# Designing a nanobody against signal peptidase I

The target is signal peptidase I from Eubacteriales: MEPSYHNMQLVVLNKIDRLYQLGDVIAFQCKELNSVLVKRIVAGEGDTAYIRNGTLYVNGVESLFYPPEAFLYSGLLEEPIQLGKGEYLVIGDNLSESRDSRYPEVGVVKTGTIIGKICR

The starting nanobody, numbered sequentially along its chain, is: QVQLVESGGGLVQAGDSLRLSCAASGLTFSDYLMGWFRQAPGREREFVASIWSEGIPTYGTDSVKGRFAISRDNAKNTMYLQMNSLKPEDTAVYYCAALNLRGTSASDYYWGQGTQVTVSS

A model of the two together, with the target as the first chain:
Amino acid sequence: MEPSYHNMQLVVLNKIDRLYQLGDVIAFQCKELNSVLVKRIVAGEGDTAYIRNGTLYVNGVESLFYPPEAFLYSGLLEEPIQLGKGEYLVIGDNLSESRDSRYPEVGVVKTGTIIGKICR
Amino acid sequence: QVQLVESGGGLVQAGDSLRLSCAASGLTFSDYLMGWFRQAPGREREFVASIWSEGIPTYGTDSVKGRFAISRDNAKNTMYLQMNSLKPEDTAVYYCAALNLRGTSASDYYWGQGTQVTVSS
Repeated sequence: MEPSYHNMQLVVLNKIDRLYQLGDVIAFQCKELNSVLVKRIVAGEGDTAYIRNGTLYVNGVESLFYPPEAFLYSGLLEEPIQLGKGEYLVIGDNLSESRDSRYPEVGVVKTGTIIGKICR
Repeated sequence: QVQLVESGGGLVQAGDSLRLSCAASGLTFSDYLMGWFRQAPGREREFVASIWSEGIPTYGTDSVKGRFAISRDNAKNTMYLQMNSLKPEDTAVYYCAALNLRGTSASDYYWGQGTQVTVSS
């Protein structure tokens, strides 16, 4: 979460709160990148999401989380992704530099990989 | 009966500052993503800025970055937009919007009625 958390010396993780909701910032293990990533949930259980013309849509509605045409790279979200139970899509706050659910090595984040929520 | 009421608009000269407010009622404010949008006559609505419940902002185009600052006071159920170094092209009706982060629907946006900002040269 580059612009939101890059200057934090210590971030307290809430490992006991496992209910993950829209807008939560989570830390999760990404096996393909062999690292822990910190990203924001933009869609969750039961949602369908895609990017069209650089704009994020969730459940057929233009998302107001981001400016229209903000996504220069759509990745996996070029096609609609429907999320099941325990499944989430995450996007980093720095859209140009974030390796997030748009990329195959991250993709859909599953509950079992989530370490916890970031507390402030 | 969610209600969003914008205030603080008006007529100012180029280079001036204004602070817009959006007072929210009928909701648990800390559960909401809040945002500012603007619309000039004959143009499409434009994203200005949004702010997550924990205070992390997202800004639109480069023309507003560094001049505008969004903030929120969850205790007062109010979001703000500080607009500095105003230009004639900032002339528009400014709208407050809210999205419930604790629901499963990412499509339930609430909108205010807007406040006019007019910047003369």

All structures and binding effects described here are computed, not measured.

1. Problem: Binder T58 in CDR2 rests against target P67, while R102 in CDR3 hydrogen-bonds to target Q21 and forms a salt bridge with target D24. Does T58K/R102L make the association less stable? Solution: Yes, it is predicted to be far less stable. The mutant has no reliable binding pose. Losing the arginine's polar contacts may contribute, but the lysine could also be responsible. The starting design remains the running best.

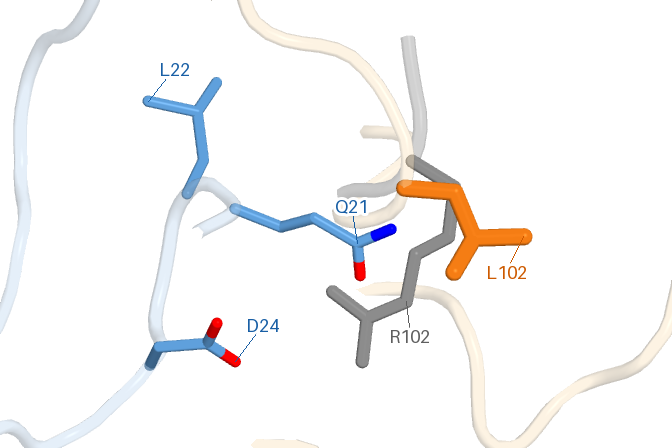
R102L is shown near target Q21, L22 and D24, with the old side chain gray, the new one orange and target residues blue. Here and below, any dashes link polar atoms that lie close in one sampled model; only those that persist from model to model count as bonds in the text.

2. Problem: In the binder's CDR3, L99 touches target F65 and S107 touches target V61. If the binder carried L99Y/S107M, would binding get stronger? Solution: Yes, predicted binding strengthens, and this mutant becomes the running best. Y99 keeps the contact with target F65, while M107 has no consistent partner. An aromatic ring may suit the target phenylalanine better than leucine does, although neither substitution is tested alone.

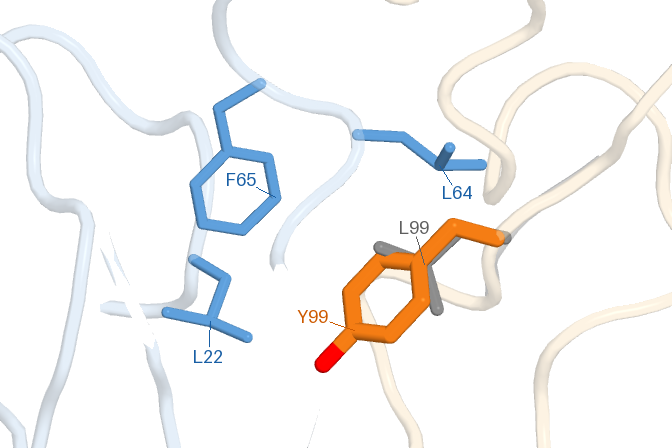
L99Y is shown with target L22, L64 and F65.

3. Problem: Binder Y59 in CDR2 only grazes target P67. Is Y59R affinity-enhancing, affinity-reducing or affinity-neutral? Solution: Affinity-reducing, by prediction, so it is dropped. The arginine brushes target P67, N94, L95 and S96. Elsewhere, binder T58 gains contact with target F65, but binder Y109 loses its hydrogen bond to the backbone of target L64. The new contacts may be too slight to repay that loss.

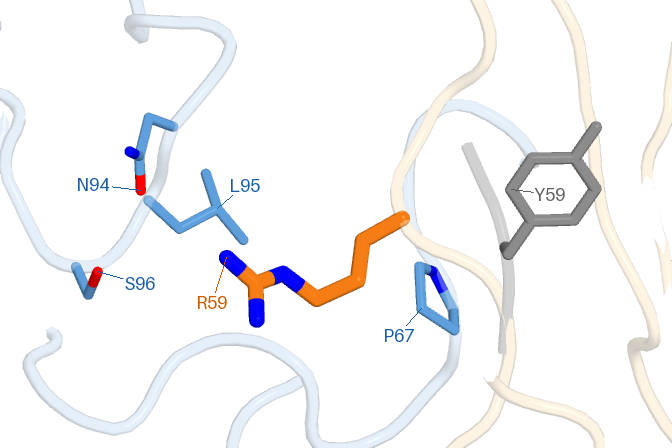
Y59R is shown with target P67, N94, L95 and S96.

4. Problem: Binder G55 in CDR2 has no lasting contact with the target. What is the expected affinity change for G55D? Solution: A large predicted decrease, and glycine stays. No dependable pose emerges, so contacts cannot explain the result. Glycine allows backbone angles that other residues find costly, and the loop may need that freedom.

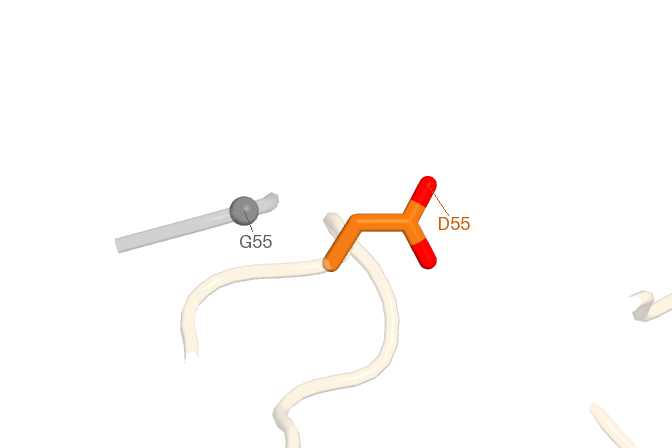
G55D is shown with no target residue close enough to draw.

5. Problem: Binder W52 in CDR2 lies against target G23, R40 and F65. Should W52L be considered a gain-of-binding mutant? Solution: No, it is predicted to lose binding heavily and is set aside. The nanobody can no longer be placed with confidence. Leucine is hydrophobic, but probably cannot span these residues as tryptophan's broad, flat ring system does.

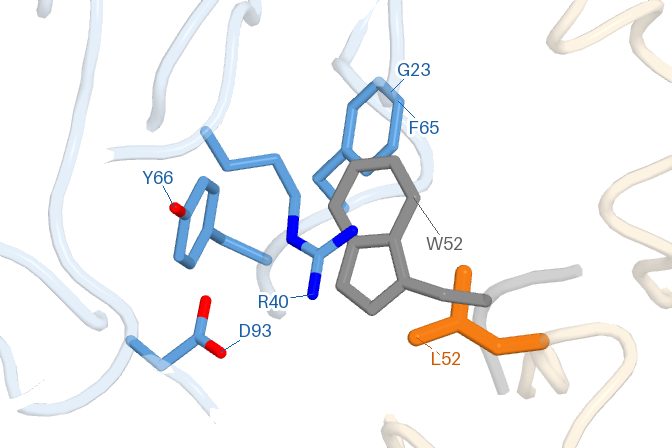
W52L is shown with target G23, R40, F65, Y66 and D93.

6. Problem: Valine is another possible replacement for binder W52, beside target G23, R40 and F65. Does W52V reduce affinity? Solution: Yes, predicted affinity falls sharply, and tryptophan stays. Again there is no trustworthy pose. Together, the leucine and valine mutants suggest that hydrophobicity is not enough here, and that size or aromatic character matters.

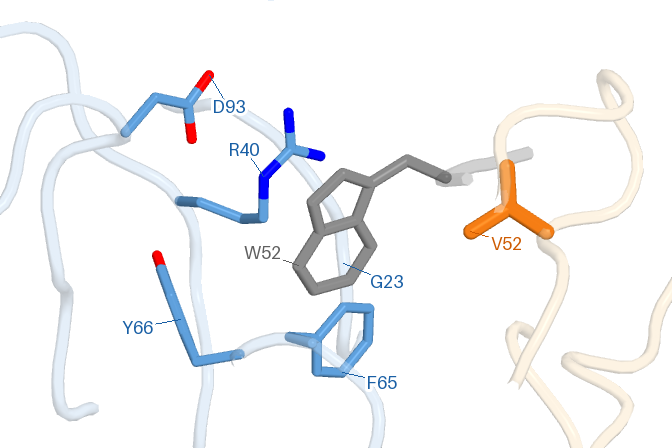
W52V is shown with target G23, R40, F65, Y66 and D93.

7. Problem: In the running best, S50 in CDR2 hydrogen-bonds to the backbone of target L64, and Y59 skims target P67. Does S50P/Y59F destabilise the association? Solution: Yes, the modelled association is much less stable, and neither substitution is kept. The mutant finds no convincing pose. Proline removes serine's hydroxyl and constrains the backbone, making it the likelier cause, though the milder Y59F is not tested separately.

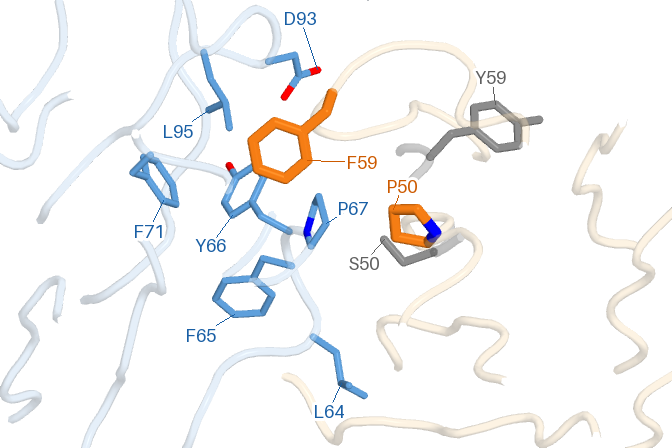
S50P/Y59F is laid onto the earlier design's pose, near target L64, F65, Y66 and P67.

8. Problem: Binder T58 now sits against target Y66. Would binding get stronger with T58W? Solution: No, it is predicted to weaken greatly, so threonine remains. The binding pose becomes uncertain. Tryptophan may be too bulky for this spot, an idea consistent with the earlier mutant that included a long lysine here.

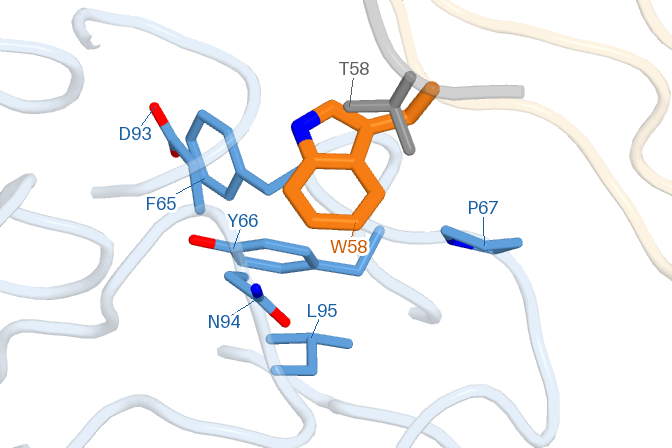
T58W is shown with target F65, Y66, P67, D93, N94 and L95.

9. Problem: Binder L101 in CDR3 meets target L22. Does L101F count as affinity-enhancing, affinity-reducing or affinity-neutral? Solution: It is computed to be strongly affinity-reducing and is discarded. F101 still meets target L22, so the contacts do not explain the drop. Perhaps a larger, rigid ring fits less comfortably than a branched leucine.

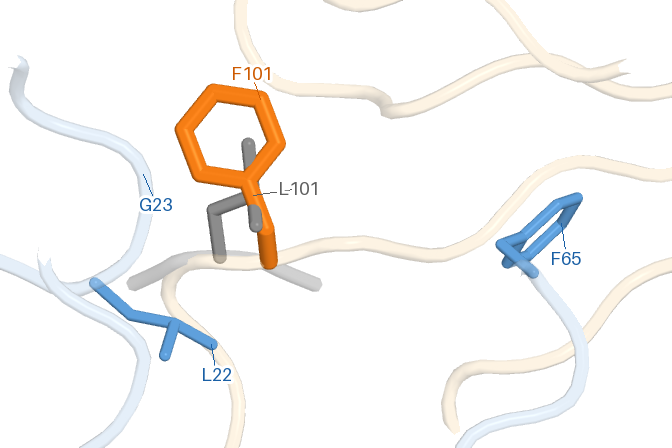
L101F is shown with target L22, G23 and F65.

10. Problem: Binder I56 in CDR2 touches target S4, while A106 in CDR3 has no regular partner. What affinity change is expected for I56L/A106G? Solution: None to speak of is predicted, and the running best stands. L56 touches target D93, and G106 grazes target V61. Binder F47 and Y109 gain contact with target F65 as binder W52 loses it, and binder T58 picks up target P67. These rearrangements may roughly cancel.

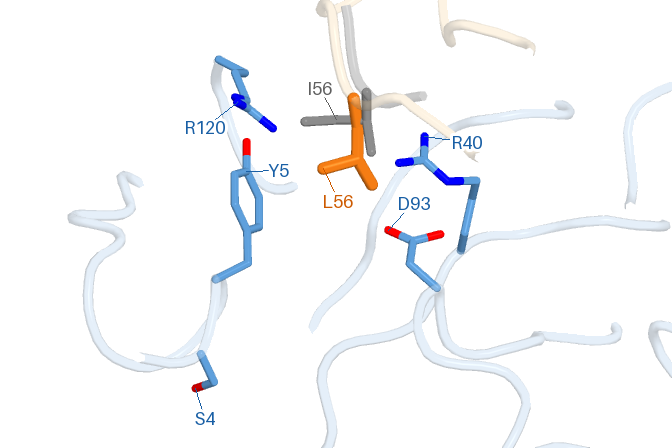
I56L is shown with target S4, Y5, R40, D93 and R120.

11. Problem: Neither G55 in the binder's CDR2 nor T104 in its CDR3 holds a consistent target contact. Is G55D/T104I a gain-of-binding mutant? Solution: No, it suffers a large predicted loss and is not carried forward. No reliable pose is found. G55D has a similar effect alone, so T104I evidently fails to rescue it, and the isoleucine's own effect remains unknown.

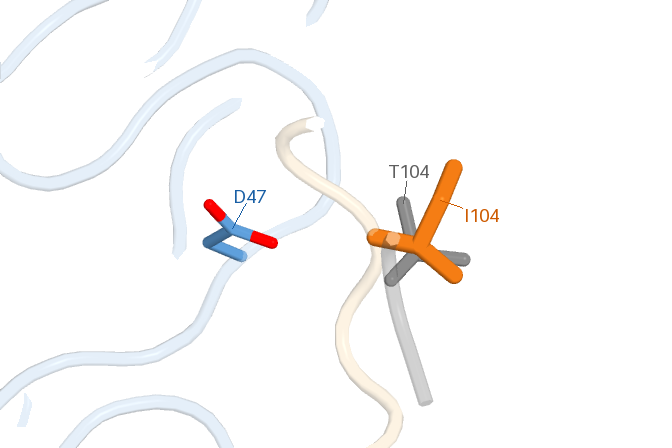
T104I is laid onto the earlier design's pose, near target D47.

12. Problem: Binder L33 in CDR1 contacts target L64 and F65. Binder Y109 in CDR3 rests on target V61 and L64 and hydrogen-bonds to the target backbone at E62 and L64. Does L33Y/Y109R reduce affinity? Solution: Yes, predicted affinity falls, and the pair is rejected. Y33 keeps the leucine's partners and adds hydrogen bonds to their backbone, and binder L101 gains target F65. However, R109 only brushes target V61, E62 and L64. The looser hold there may outweigh the gains, though either substitution could cause it.

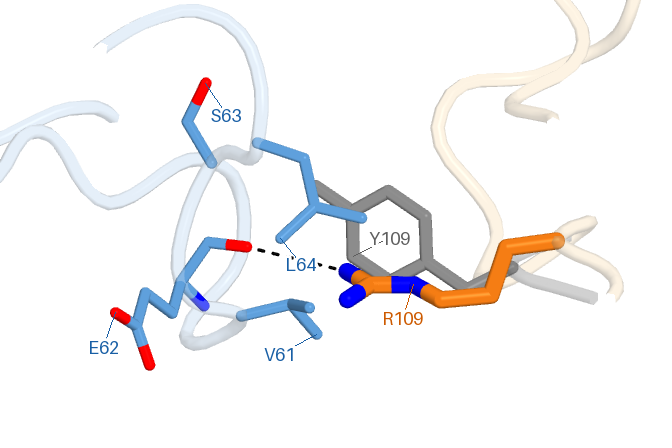
Y109R is shown with target V61, E62, S63 and L64.

13. Problem: Binder Y59 lightly touches target P67, and Y109 lies along target V61, E62 and L64. Does Y59M/Y109R make the association less stable? Solution: No, it is predicted to become more stable, giving a new running best. M59 still only grazes target P67. R109 hydrogen-bonds to the backbone of target E62 and leans on target L64, which binder Y99 now also reaches. Arginine's long stem and polar tip can serve both roles, but its fit seems to depend on the accompanying substitution, and neither change can take sole credit.

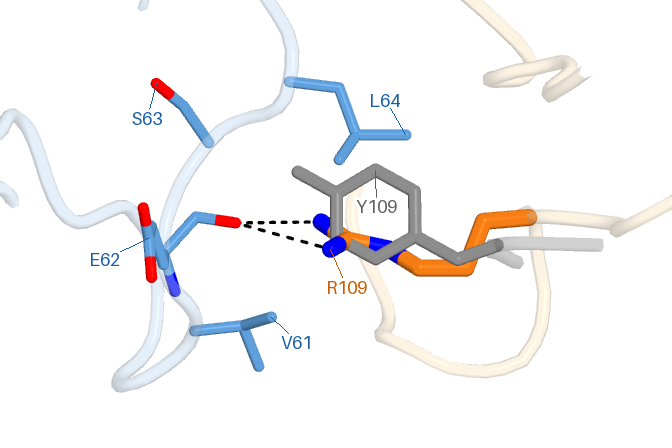
Y109R is shown beside target V61, E62, S63 and L64.

14. Problem: Binder E54 in CDR2 forms a salt bridge with target R40 and contacts target R120. If the binder carried E54D, would it bind more strongly? Solution: Yes, modelled binding strengthens, and D54 joins the running best. Its partners are unchanged, so they alone do not explain the gain. Aspartate is one methylene shorter and may place the same charge more neatly, with less flexibility to lose on binding.

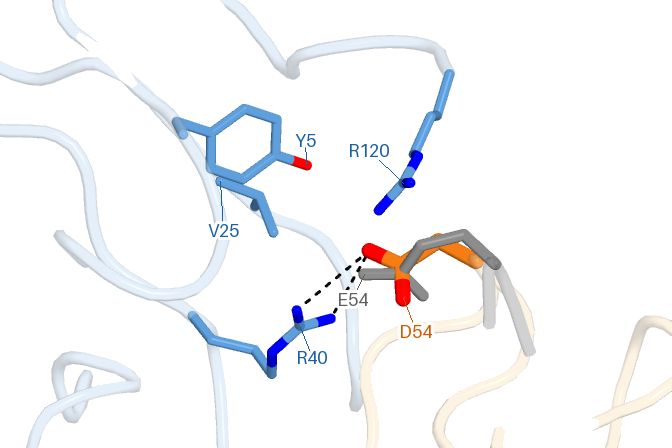
E54D is shown with target Y5, V25, R40 and R120.

15. Problem: Binder D54 pairs with target R40 and touches target R120, while R102 lies against target Q21 and hydrogen-bonds to it. Is D54E/R102G affinity-enhancing, affinity-reducing or affinity-neutral? Solution: The prediction is affinity-reducing, so the running best is unchanged. E54 retains both partners, but G102 scarcely reaches target Q21. Returning to glutamate undoes a predicted gain, and losing the hydrogen bond may add to the cost.

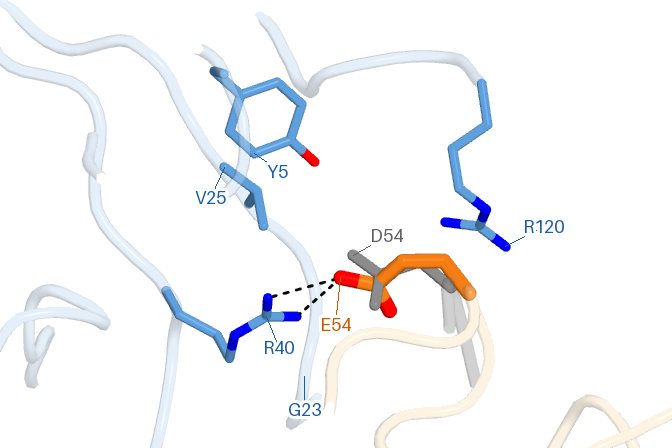
D54E is shown with target Y5, G23, V25, R40 and R120.

16. Problem: Binder D54 engages target R40 and R120, whereas S105 in CDR3 has no settled contact. What is the expected affinity change for D54E/S105R? Solution: A predicted decrease, and the mutant is dropped. E54 keeps the same contacts, and R105 finds no lasting partner. The longer acid could account for the decline, with no sign that the arginine makes up for it.

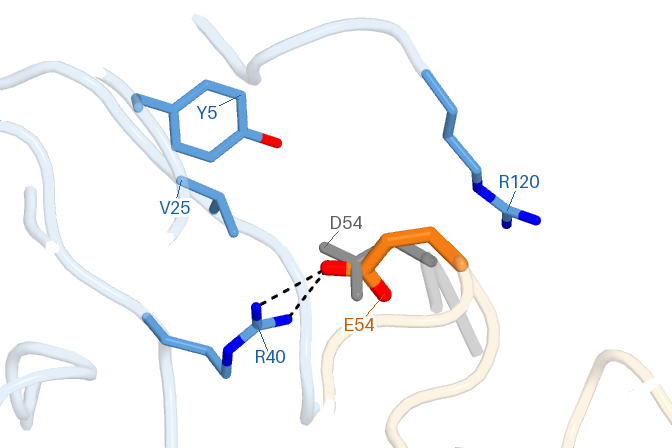
D54E is shown with target Y5, V25, R40 and R120.

17. Problem: Binder S50 now hydrogen-bonds to the backbone of target F65. Should S50W be considered a gain-of-binding mutant? Solution: No, predicted binding is far weaker, and serine stays. W50 contacts target L64 and F65 and hydrogen-bonds to the backbone of the former. Meanwhile, binder L33 loses target L64, and binder F47 and T58 lose target Y66. The large ring probably makes its own contacts by displacing its neighbours.

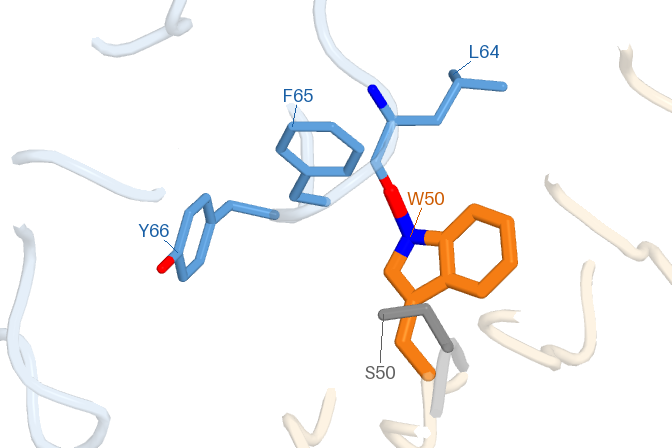
S50W is shown with target L64, F65 and Y66.

The overall best design is mutant 14, which carries E54D/Y59M/L99Y/S107M/Y109R. It has a confidently modelled interface and is predicted to bind far better than the starting nanobody.

Its sequence is: QVQLVESGGGLVQAGDSLRLSCAASGLTFSDYLMGWFRQAPGREREFVASIWSDGIPTMGTDSVKGRFAISRDNAKNTMYLQMNSLKPEDTAVYYCAAYNLRGTSAMDRYWGQGTQVTVSS

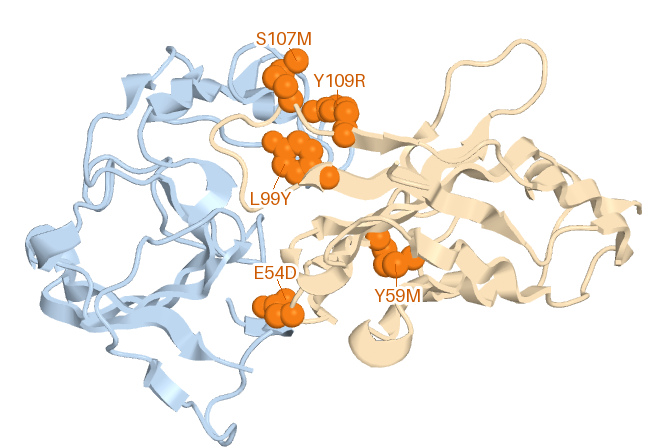
The whole final complex is shown with the target pale blue, the binder pale orange and the side chains that differ from the start as orange spheres.

What does this target want from a binder? The predictions favor hydrophobic and aromatic cover over the target loop from L64 to P67. Binder L33 and Y99 meet target L64 and F65, framework F37 meets target L64, and framework F47 meets target Y66 and P67. Small side chains suit the binder positions among them, with S50 hydrogen-bonding to the loop's backbone and T58 fitting against target Y66.

Around target R40, the predictions favor tryptophan at binder position 52 and an acid at 54, preferably aspartate, with binder I56 alongside. In CDR3, leucine at 101 suits target L22, R102 hydrogen-bonds to target Q21, M107 rests on target V61 in the final model, and R109 reaches target E62 and L64. Binder Y99 with M107, and M59 with R109, are supported only as pairs.

The predictions disfavor shrinking binder W52 to an aliphatic residue, putting tryptophan at 50 or 58, and introducing phenylalanine at 101, aspartate at 55 or arginine at 59. They also argue against adding contacts at the expense of those that already hold the target's L64 to P67 loop.